User: How does this nanobody sit on its target, the dihydrouridine synthase TIM-barrel protein yjbN from Gammaproteobacteria?

Target: MKFQNPVKKFKGDLEAKIRESAINAARSRIILSGLKPENLDPEELEIIVREEEDKIRSRIKEKGLFALAAALGLGWWI

Starting nanobody: EVQVVESGGGLVQPGGSLRLSCAASGFGNGFSRSWMAWYRQAPGNQHERVAIISPSGITNYRDSVKGRFTISRDNAKNTGYLQMNSLKSEDTAVYYCATSRPGGPLSNRENLYWGQGTQVTVSS

Here is the predicted structure of the unmutated complex.
Amino acid sequence: MKFQNPVKKFKGDLEAKIRESAINAARSRIILSGLKPENLDPEELEIIVREEEDKIRSRIKEKGLFALAAALGLGWWI
Amino acid sequence: EVQVVESGGGLVQPGGSLRLSCAASGFGNGFSRSWMAWYRQAPGNQHERVAIISPSGITNYRDSVKGRFTISRDNAKNTGYLQMNSLKSEDTAVYYCATSRPGGPLSNRENLYWGQGTQVTVSS
């Protein structure tokens, strides 16, 4: 069993939650535009997901790491 | 009327560099909401997409050109660019700029605005 630095584990969990939220936001954005996500090229889909990740990261930076990390369901955020 | 015009192609030796330009007109304020991509086609091959840039500036590259090609845009000038460095003979092709309709996707190629193409030849 690997011992993991609590800050590294927190950042890993946060990055995974950001990715999950960004995928959901990208799917919603595509559907609201009248498109089907399955009809988009993988490269274009990845860029859309990355755009949504960047929006989430900007909100974390603006609103403070602890408040948004707690809202994303992370158990530890030091 | 929307128009897309490529320029900057030419003949260059292996290891050389070229900068392609993609001048867009007729978009009004819409170019900043359009995707842009560079495609290329060599004789006997299908079109291949080499680089993508989103309206917000996020990019993706074909593996064969990563680290050598850089796509960019200047929305104030309604212009996109492809900086091509460390050129190889396999980069020889006609290069096409394609732009989406403002707010539209790249995936529907039938709805893209295409330029006429610019020849890039890499030969010793």
């Amino acid at each position: 069993m690997k011992f993991q630095n609590p800050v590294k584990k927190f950042k890993g969990d946060l990055e995974a939650k950001i990715r999950e939220s960004a995928i959901n936001a990208a799917r919603s954005r595509i559907i609201l535009s009248g498109l089907k996500p399955e009809n988009l090229d993988p490269e274009e889909l990845e860029i859309i997901v990355r755009e949504e990740e960047d929006k989430i990261r900007s909100r974390i930076k603006e609103k403070g790491l602890f408040a948004l990390a707690a809202a994303l369901g992370l158990g530890w955020w030091i | 009327e929307v128009q897309v015009v490529e320029s900057g192609g030419g003949l260059v030796q292996p290891g050389g560099s070229l900068r392609l330009s993609c001048a867009a007109s007729g978009f009004g304020n819409g170019f900043s909401r359009s995707w842009m991509a560079w495609y290329r086609q060599a004789p006997g091959n299908q079109h291949e997409r080499v680089a993508i840039i989103s309206p917000s500036g996020i990019t993706n590259y074909r593996d064969s050109v990563k680290g050598r090609f850089t796509i960019s845009r200047d929305n104030a000038k309604n212009t996109g660019y492809l900086q091509m460095n460390s050129l190889k003979s396999e980069d020889t092709a006609v290069y096409y700029c394609a732009t989406s309709r403002p707010g539209g996707p790249l995936s529907n190629r039938e709805n893209l605005y295409w330029g006429q193409g610019t020849q890039v030849t890499v030969s010793s």

Expert: It lies along a largely acidic helix and the adjoining loop. Numbering each chain sequentially, its Trp35 in CDR1 rests against target Glu44, Ile47 and Ile48, while framework Arg49 forms salt bridges with target Asp41 and Glu43. CDR2 covers the helix around Ile47, Arg50 and Glu51, and CDR3 meets target Leu35, Leu40, Asp41 and Glu44. All structures and binding outcomes here are computed predictions, not measurements.

User: What does a trial with tyrosine in place of the binder's Ser54 and histidine in place of Leu106 give?

Expert: The pair is expected to reduce affinity sharply. Ser54 hydrogen-bonds to target Glu51, and the Leu106 backbone to target Glu44. The variant has no reliable pose, and this trial cannot separate the substitutions.

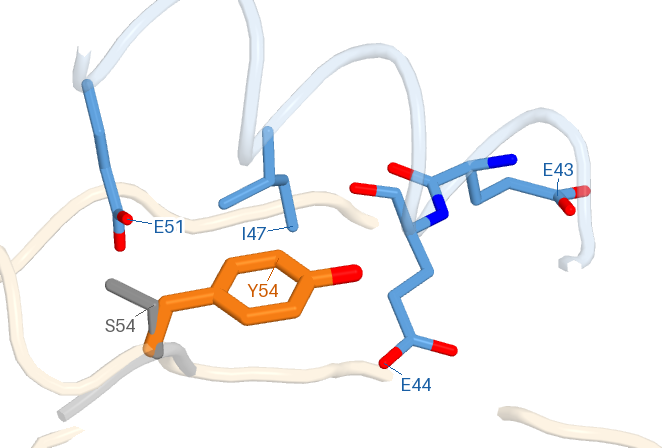
Tyrosine (orange) in place of Ser54 (gray), overlaid on the earlier pose, with target Glu43, Glu44, Ile47 and Glu51 in blue. Only one of the repeated predictions is pictured each time, with dashes for its possible hydrogen bonds; a bond that most other predictions lack is treated as absent in the text.

User: And proline in place of Ser107?

Expert: Affinity is expected to fall. This CDR3 serine touches target Leu40, hydrogen-bonds to the Asp41 backbone, and holds Glu44 through both side chain and backbone. Proline lacks a hydroxyl and a backbone NH, a plausible cause, though its pose is uncertain.

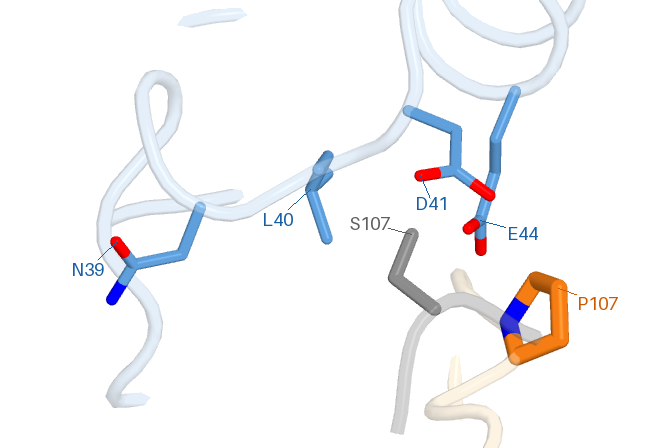
Proline in place of Ser107, overlaid on the earlier pose near target Leu40, Asp41 and Glu44.

User: Threonine in place of Ser54?

Expert: That is expected to reduce affinity. Threonine still offers target Glu51 a hydroxyl, so its extra methyl may fit poorly, but no dependable pose confirms this.

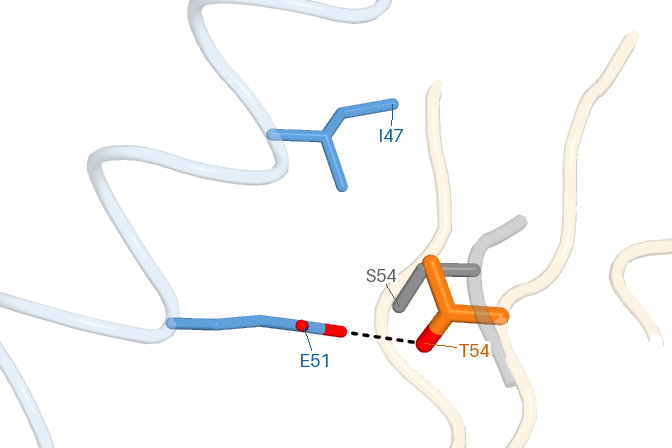
Threonine in place of Ser54, with target Ile47 and Glu51.

User: What about asparagine in place of Ser107?

Expert: Weaker binding is predicted. The variant cannot be placed confidently, but a longer amide may miss the geometry of serine's bonds to target Asp41 and Glu44.

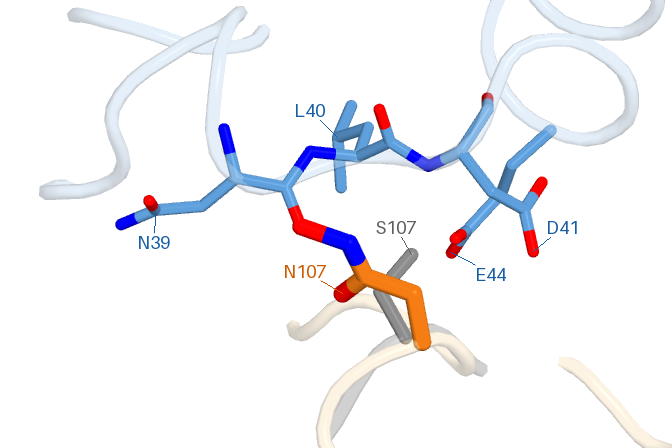
Asparagine in place of Ser107, near target Leu40, Asp41 and Glu44.

User: Phenylalanine in place of Ser107?

Expert: This too is expected to reduce affinity. The ring cannot reproduce the hydroxyl's hydrogen bonds and may crowd the target loop, although where it sits is unresolved.

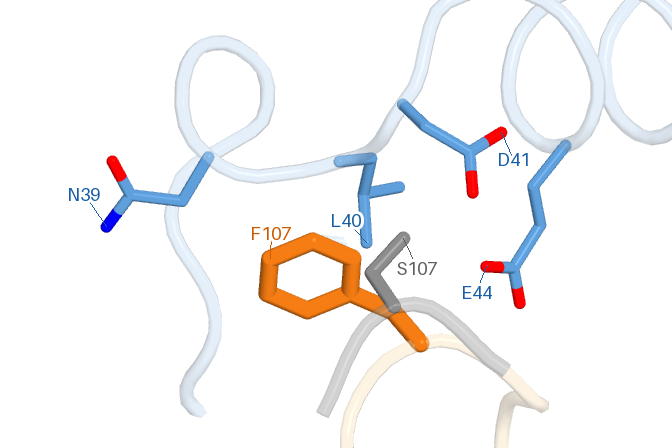
Phenylalanine in place of Ser107, beside target Leu40, Asp41 and Glu44.

User: How does histidine in place of Ser54 fare?

Expert: A large loss of affinity is expected, so the start remains the parent sequence. No trustworthy pose emerges. Taken with threonine and tyrosine, it suggests little room beside target Glu51 for anything larger than serine.

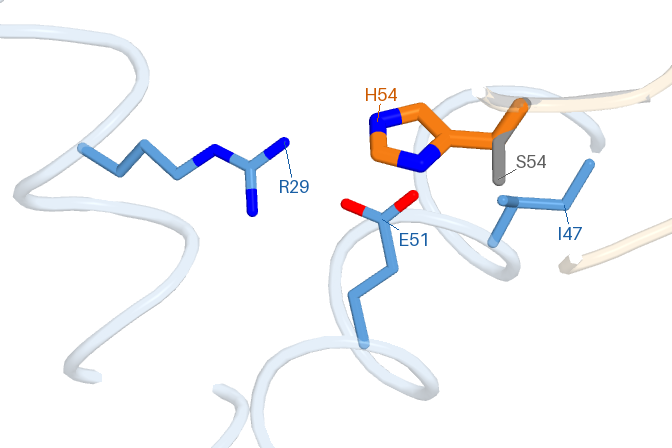
Histidine in place of Ser54, overlaid on the earlier pose with target Arg29, Ile47 and Glu51.

User: Threonine in place of Pro105?

Expert: It is expected to enhance affinity, and it enters the parent sequence. Like proline, threonine at this CDR3 position leans on target Leu35, but it also hydrogen-bonds to Glu44. Supplying that carboxylate with a donor while keeping the nonpolar contact probably explains the gain.

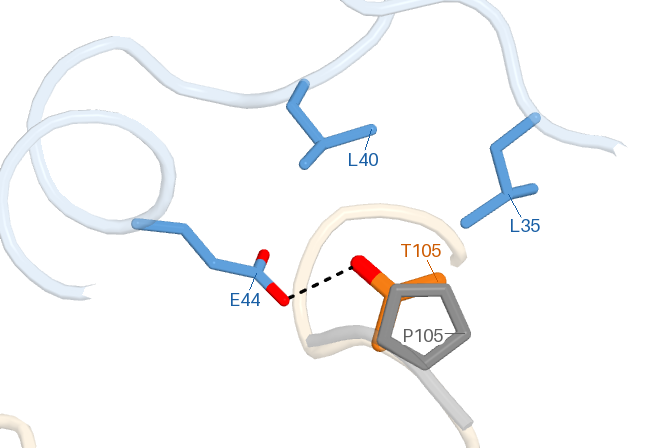
Threonine in place of Pro105, with target Leu35, Leu40 and Glu44.

User: And tyrosine in place of Ile58?

Expert: Enhanced affinity is expected, and this substitution is also carried forward. In CDR2, isoleucine lies against target Ile47, Arg50 and Glu51. Tyrosine keeps those contacts and reaches another turn along the helix, touching and hydrogen-bonding to target Asp54. A ring with a polar tip seems suited to this mixed surface.

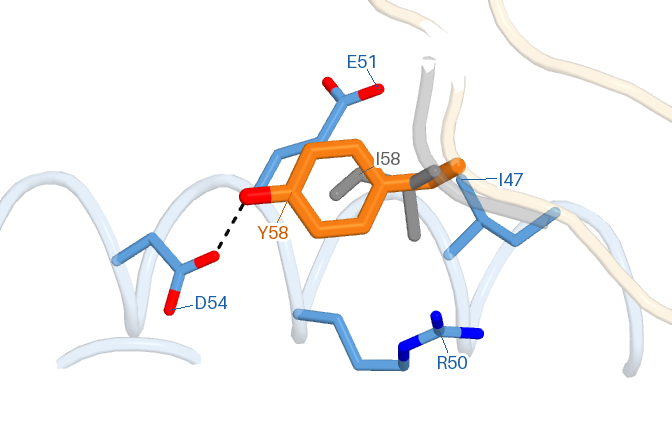
Tyrosine in place of Ile58, with target Ile47, Arg50, Glu51 and Asp54.

User: Serine in place of Asn108?

Expert: Predicted affinity is about the same, and the parent sequence keeps asparagine. Neither residue makes lasting contact with the target.

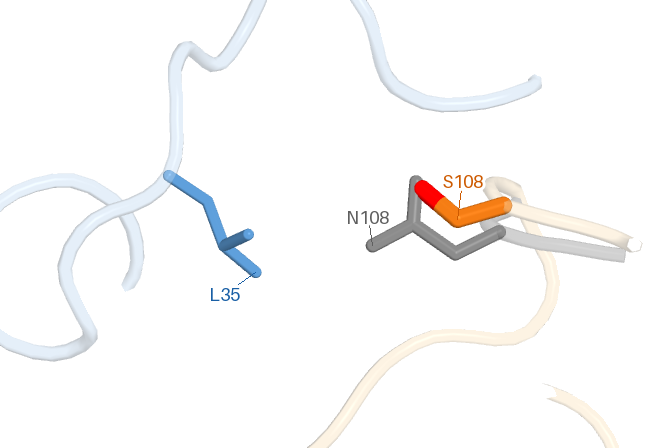
Serine in place of Asn108, with target Leu35.

User: What about threonine in place of Ser54 together with leucine in place of Thr105?

Expert: Together they are expected to reduce affinity greatly. Thr54 still bonds to target Glu51. Leu105 contacts target Leu35, Leu40, Glu44 and Ile48 but forfeits the hydrogen bond to Glu44. Elsewhere, binder Asn108 meets target Leu35, binder Arg109 forms a salt bridge with target Asp41, and binder Ile52 leaves target Glu43. The added contacts apparently fail to compensate. Since Thr54 is already unfavorable alone, leucine's share is unclear.

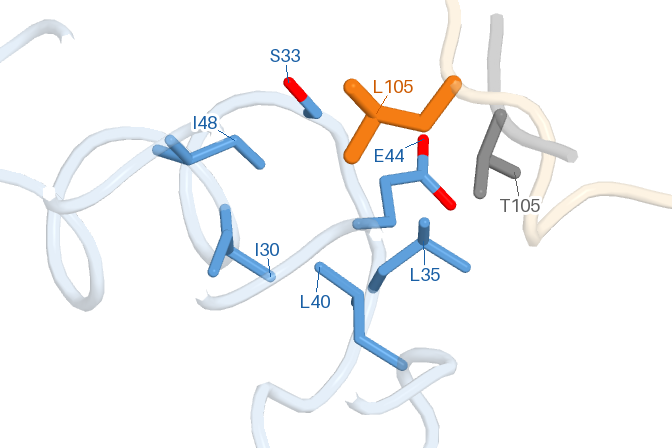
Leucine in place of Thr105, among target Leu35, Leu40, Glu44 and Ile48.

User: Proline in place of Ile52?

Expert: Little change in affinity is expected, so isoleucine stays. Both sit against target Glu43 and Ile47. Binder Asn60 gains a hydrogen bond to target Glu43 while binder Ser54 loses its bond to Glu51, perhaps an even trade.

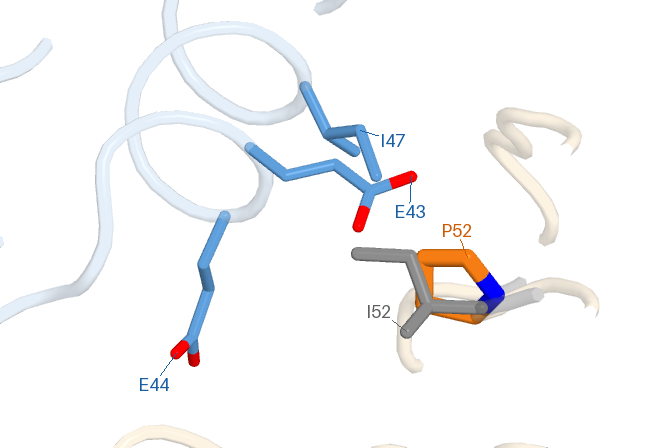
Proline in place of Ile52, with target Glu43, Glu44 and Ile47.

User: Arginine in place of Thr59?

Expert: This is expected to leave affinity essentially unchanged and is not kept. Either residue bonds to target Arg50 through its own backbone, which probably makes the side chain unimportant.

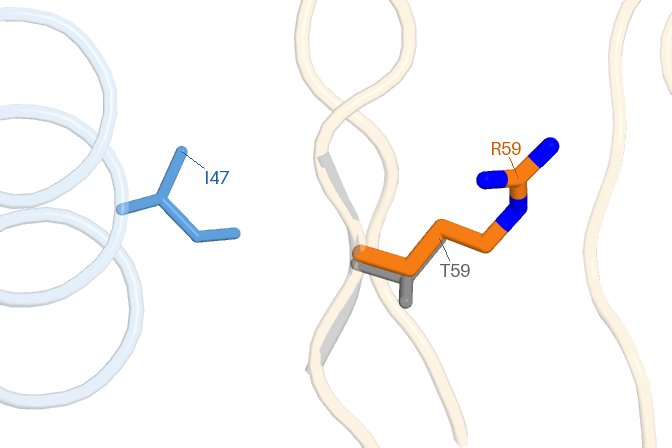
Arginine in place of Thr59, with target Ile47.

User: How about phenylalanine in place of Trp35?

Expert: Expected affinity drops steeply. Tryptophan covers target Glu44, Ile47 and Ile48, and a smaller ring may leave the two isoleucines poorly buried. Without a reliable pose, that remains an inference.

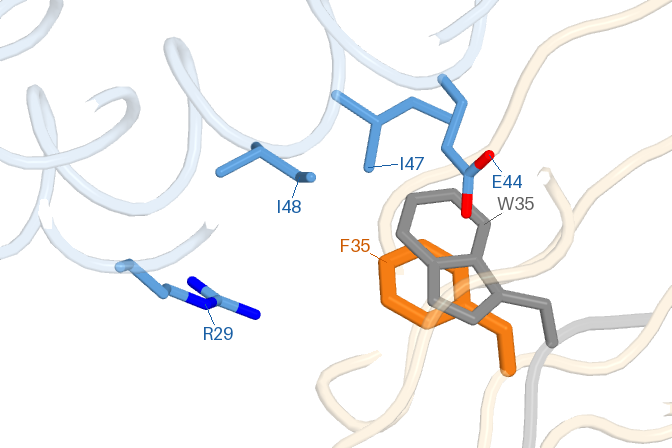
Phenylalanine in place of Trp35, with target Glu44, Ile47 and Ile48.

User: Leucine in place of Thr105, with glycine in place of Ser107?

Expert: The combination is expected to reduce affinity sharply. Leu105 touches target Ile30, Leu35 and Leu40 but loses threonine's bond to Glu44. Of serine's contacts, Gly107 retains only the backbone bond to Glu44. Removing both hydroxyls from that carboxylate may be the cost, though neither substitution is isolated.

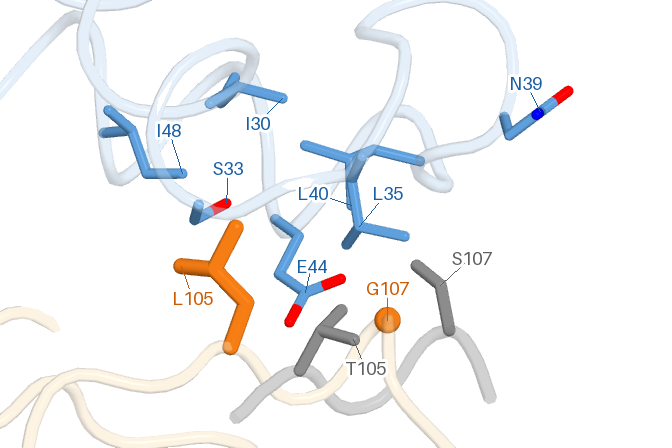
Leucine in place of Thr105 and glycine in place of Ser107, with target Ile30, Leu35, Leu40 and Glu44.

User: Arginine in place of Ser107?

Expert: Reduced affinity is expected. Arginine bonds to the backbone of target Glu38 and Leu40 and lies along Asn39, Leu40 and Asp41, but gives up serine's bonds to Glu44. Binder Leu106 gains contact with target Glu44, while binder Thr105 slips off target Leu35. The new loop contacts seem a poor exchange for serine's network.

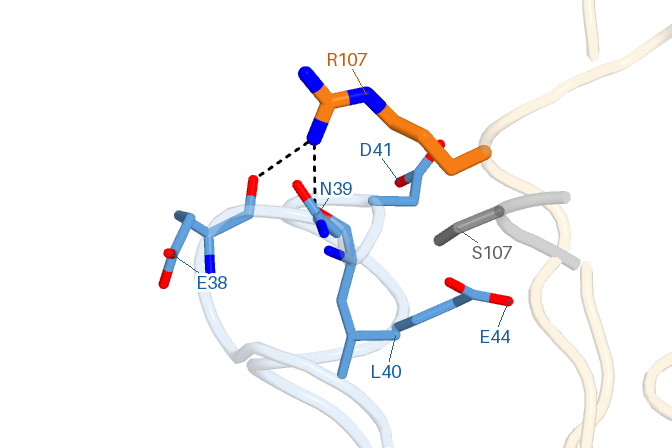
Arginine in place of Ser107, with target Glu38, Asn39, Leu40, Asp41 and Glu44.

User: And arginine in place of Tyr58, plus alanine in place of Ser107?

Expert: Binding is predicted to be much weaker. Arg58 forms a salt bridge with target Asp54 but brings its positive charge near target Arg50, which loses its bond to the binder's Thr59 backbone. Ala107 touches target Leu40 and Asp41 without serine's hydrogen bonds, and binder Leu106 settles against target Glu44. Repulsion and lost bonds could both contribute.

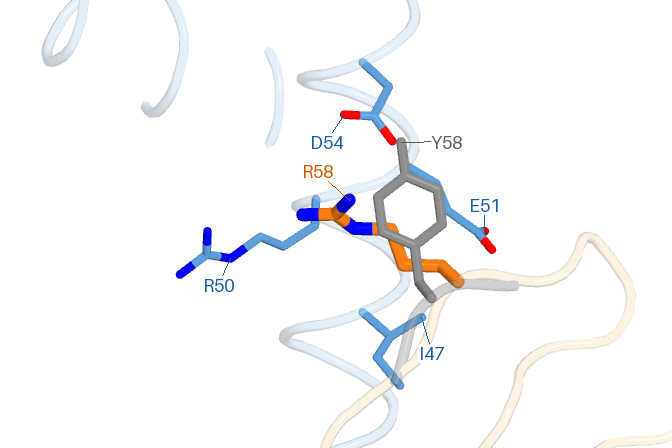
Arginine in place of Tyr58, with target Ile47, Arg50, Glu51 and Asp54.

User: Isoleucine in place of Leu106, with methionine in place of Asn108?

Expert: This pair is expected to enhance affinity, and both join the parent sequence. Ile106 keeps the backbone bond to target Glu44 and now also nestles against that residue. Met108 just grazes target Asn39, whereas asparagine has no steady partner. A closer fit at Glu44 may help, but neither substitution can be credited alone.

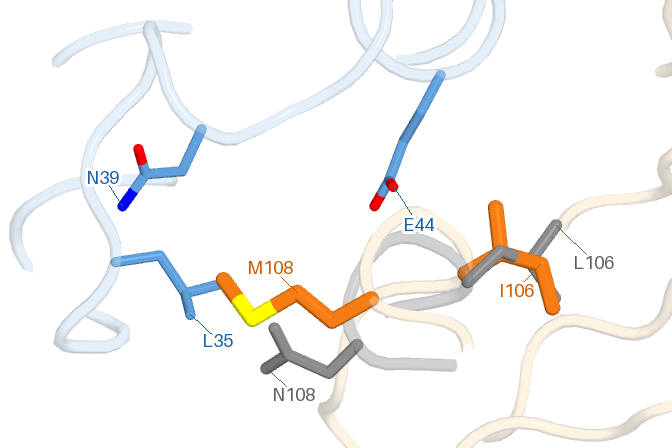
Isoleucine in place of Leu106 and methionine in place of Asn108, with target Leu35, Asn39 and Glu44.

User: What about lysine in place of both Ser56 and Tyr58?

Expert: That is expected to reduce affinity greatly, and the parent sequence stands. Ser56's bond to target Glu51 and Tyr58's bond to target Asp54 disappear as the pose shifts. Lys56 instead pairs with target Glu43 and touches Asp41, Lys58 pairs with target Asp41, and binder Ile52 loses contact with target Glu43. The lysines may draw CDR2 toward another acidic patch at the expense of its fit.

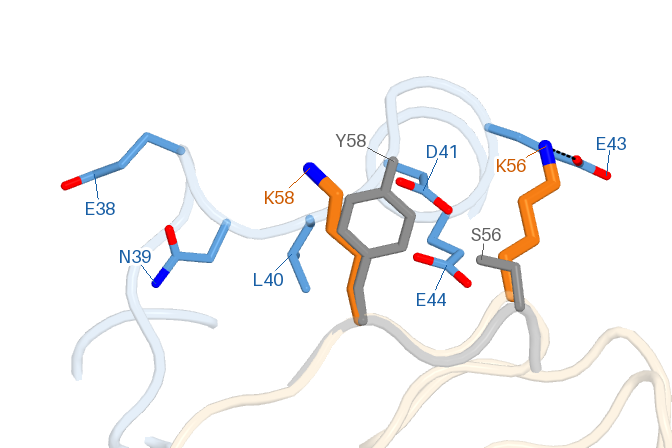
Lysines in place of Ser56 and Tyr58, with the earlier binder overlaid on the new pose near target Asp41 and Glu43.

User: Which design ranks highest overall?

Expert: The one carrying Tyr58, Thr105, Ile106 and Met108. It is predicted to bind far better than the start, with moderate confidence in the modelled interface.

Its sequence: EVQVVESGGGLVQPGGSLRLSCAASGFGNGFSRSWMAWYRQAPGNQHERVAIISPSGYTNYRDSVKGRFTISRDNAKNTGYLQMNSLKSEDTAVYYCATSRPGGTISMRENLYWGQGTQVTVSS

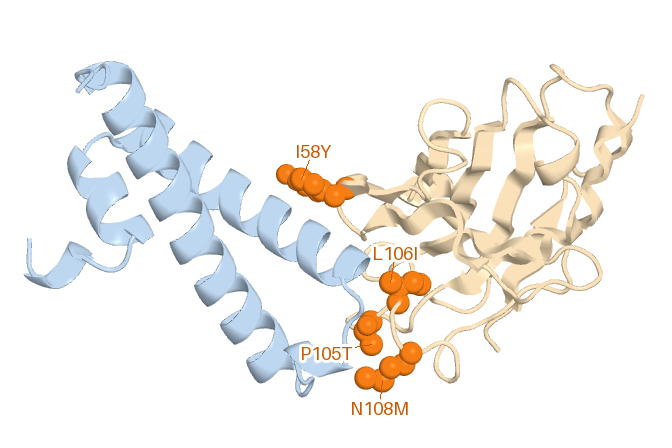
The whole complex, with the target pale blue, the binder pale orange and side chains that differ from the start as orange spheres.

User: So what does this target want from a binder?

Expert: The predictions favor aromatic cover for the helix and well-placed hydroxyls for its carboxylates. On the binder, that means the large ring of Trp35 over target Ile47 and Ile48, and Tyr58 reaching target Asp54. Small Ser54 and Ser56 serve target Glu51, while Thr105, Ser107 and the Ile106 backbone surround target Glu44. Binder Arg49 pairs with target Asp41 and Glu43, though no trial varies it. Binder positions 52, 59 and 108 tolerate the substitutions tried.

The predictions disfavor shrinking Trp35, enlarging Ser54 or replacing Ser107, along with the combinations that put leucine at 105 or positive charges at 56 or 58. Even on this acidic surface, extra salt bridges or nonpolar contacts do not appear to make up for disrupted hydrogen bonds.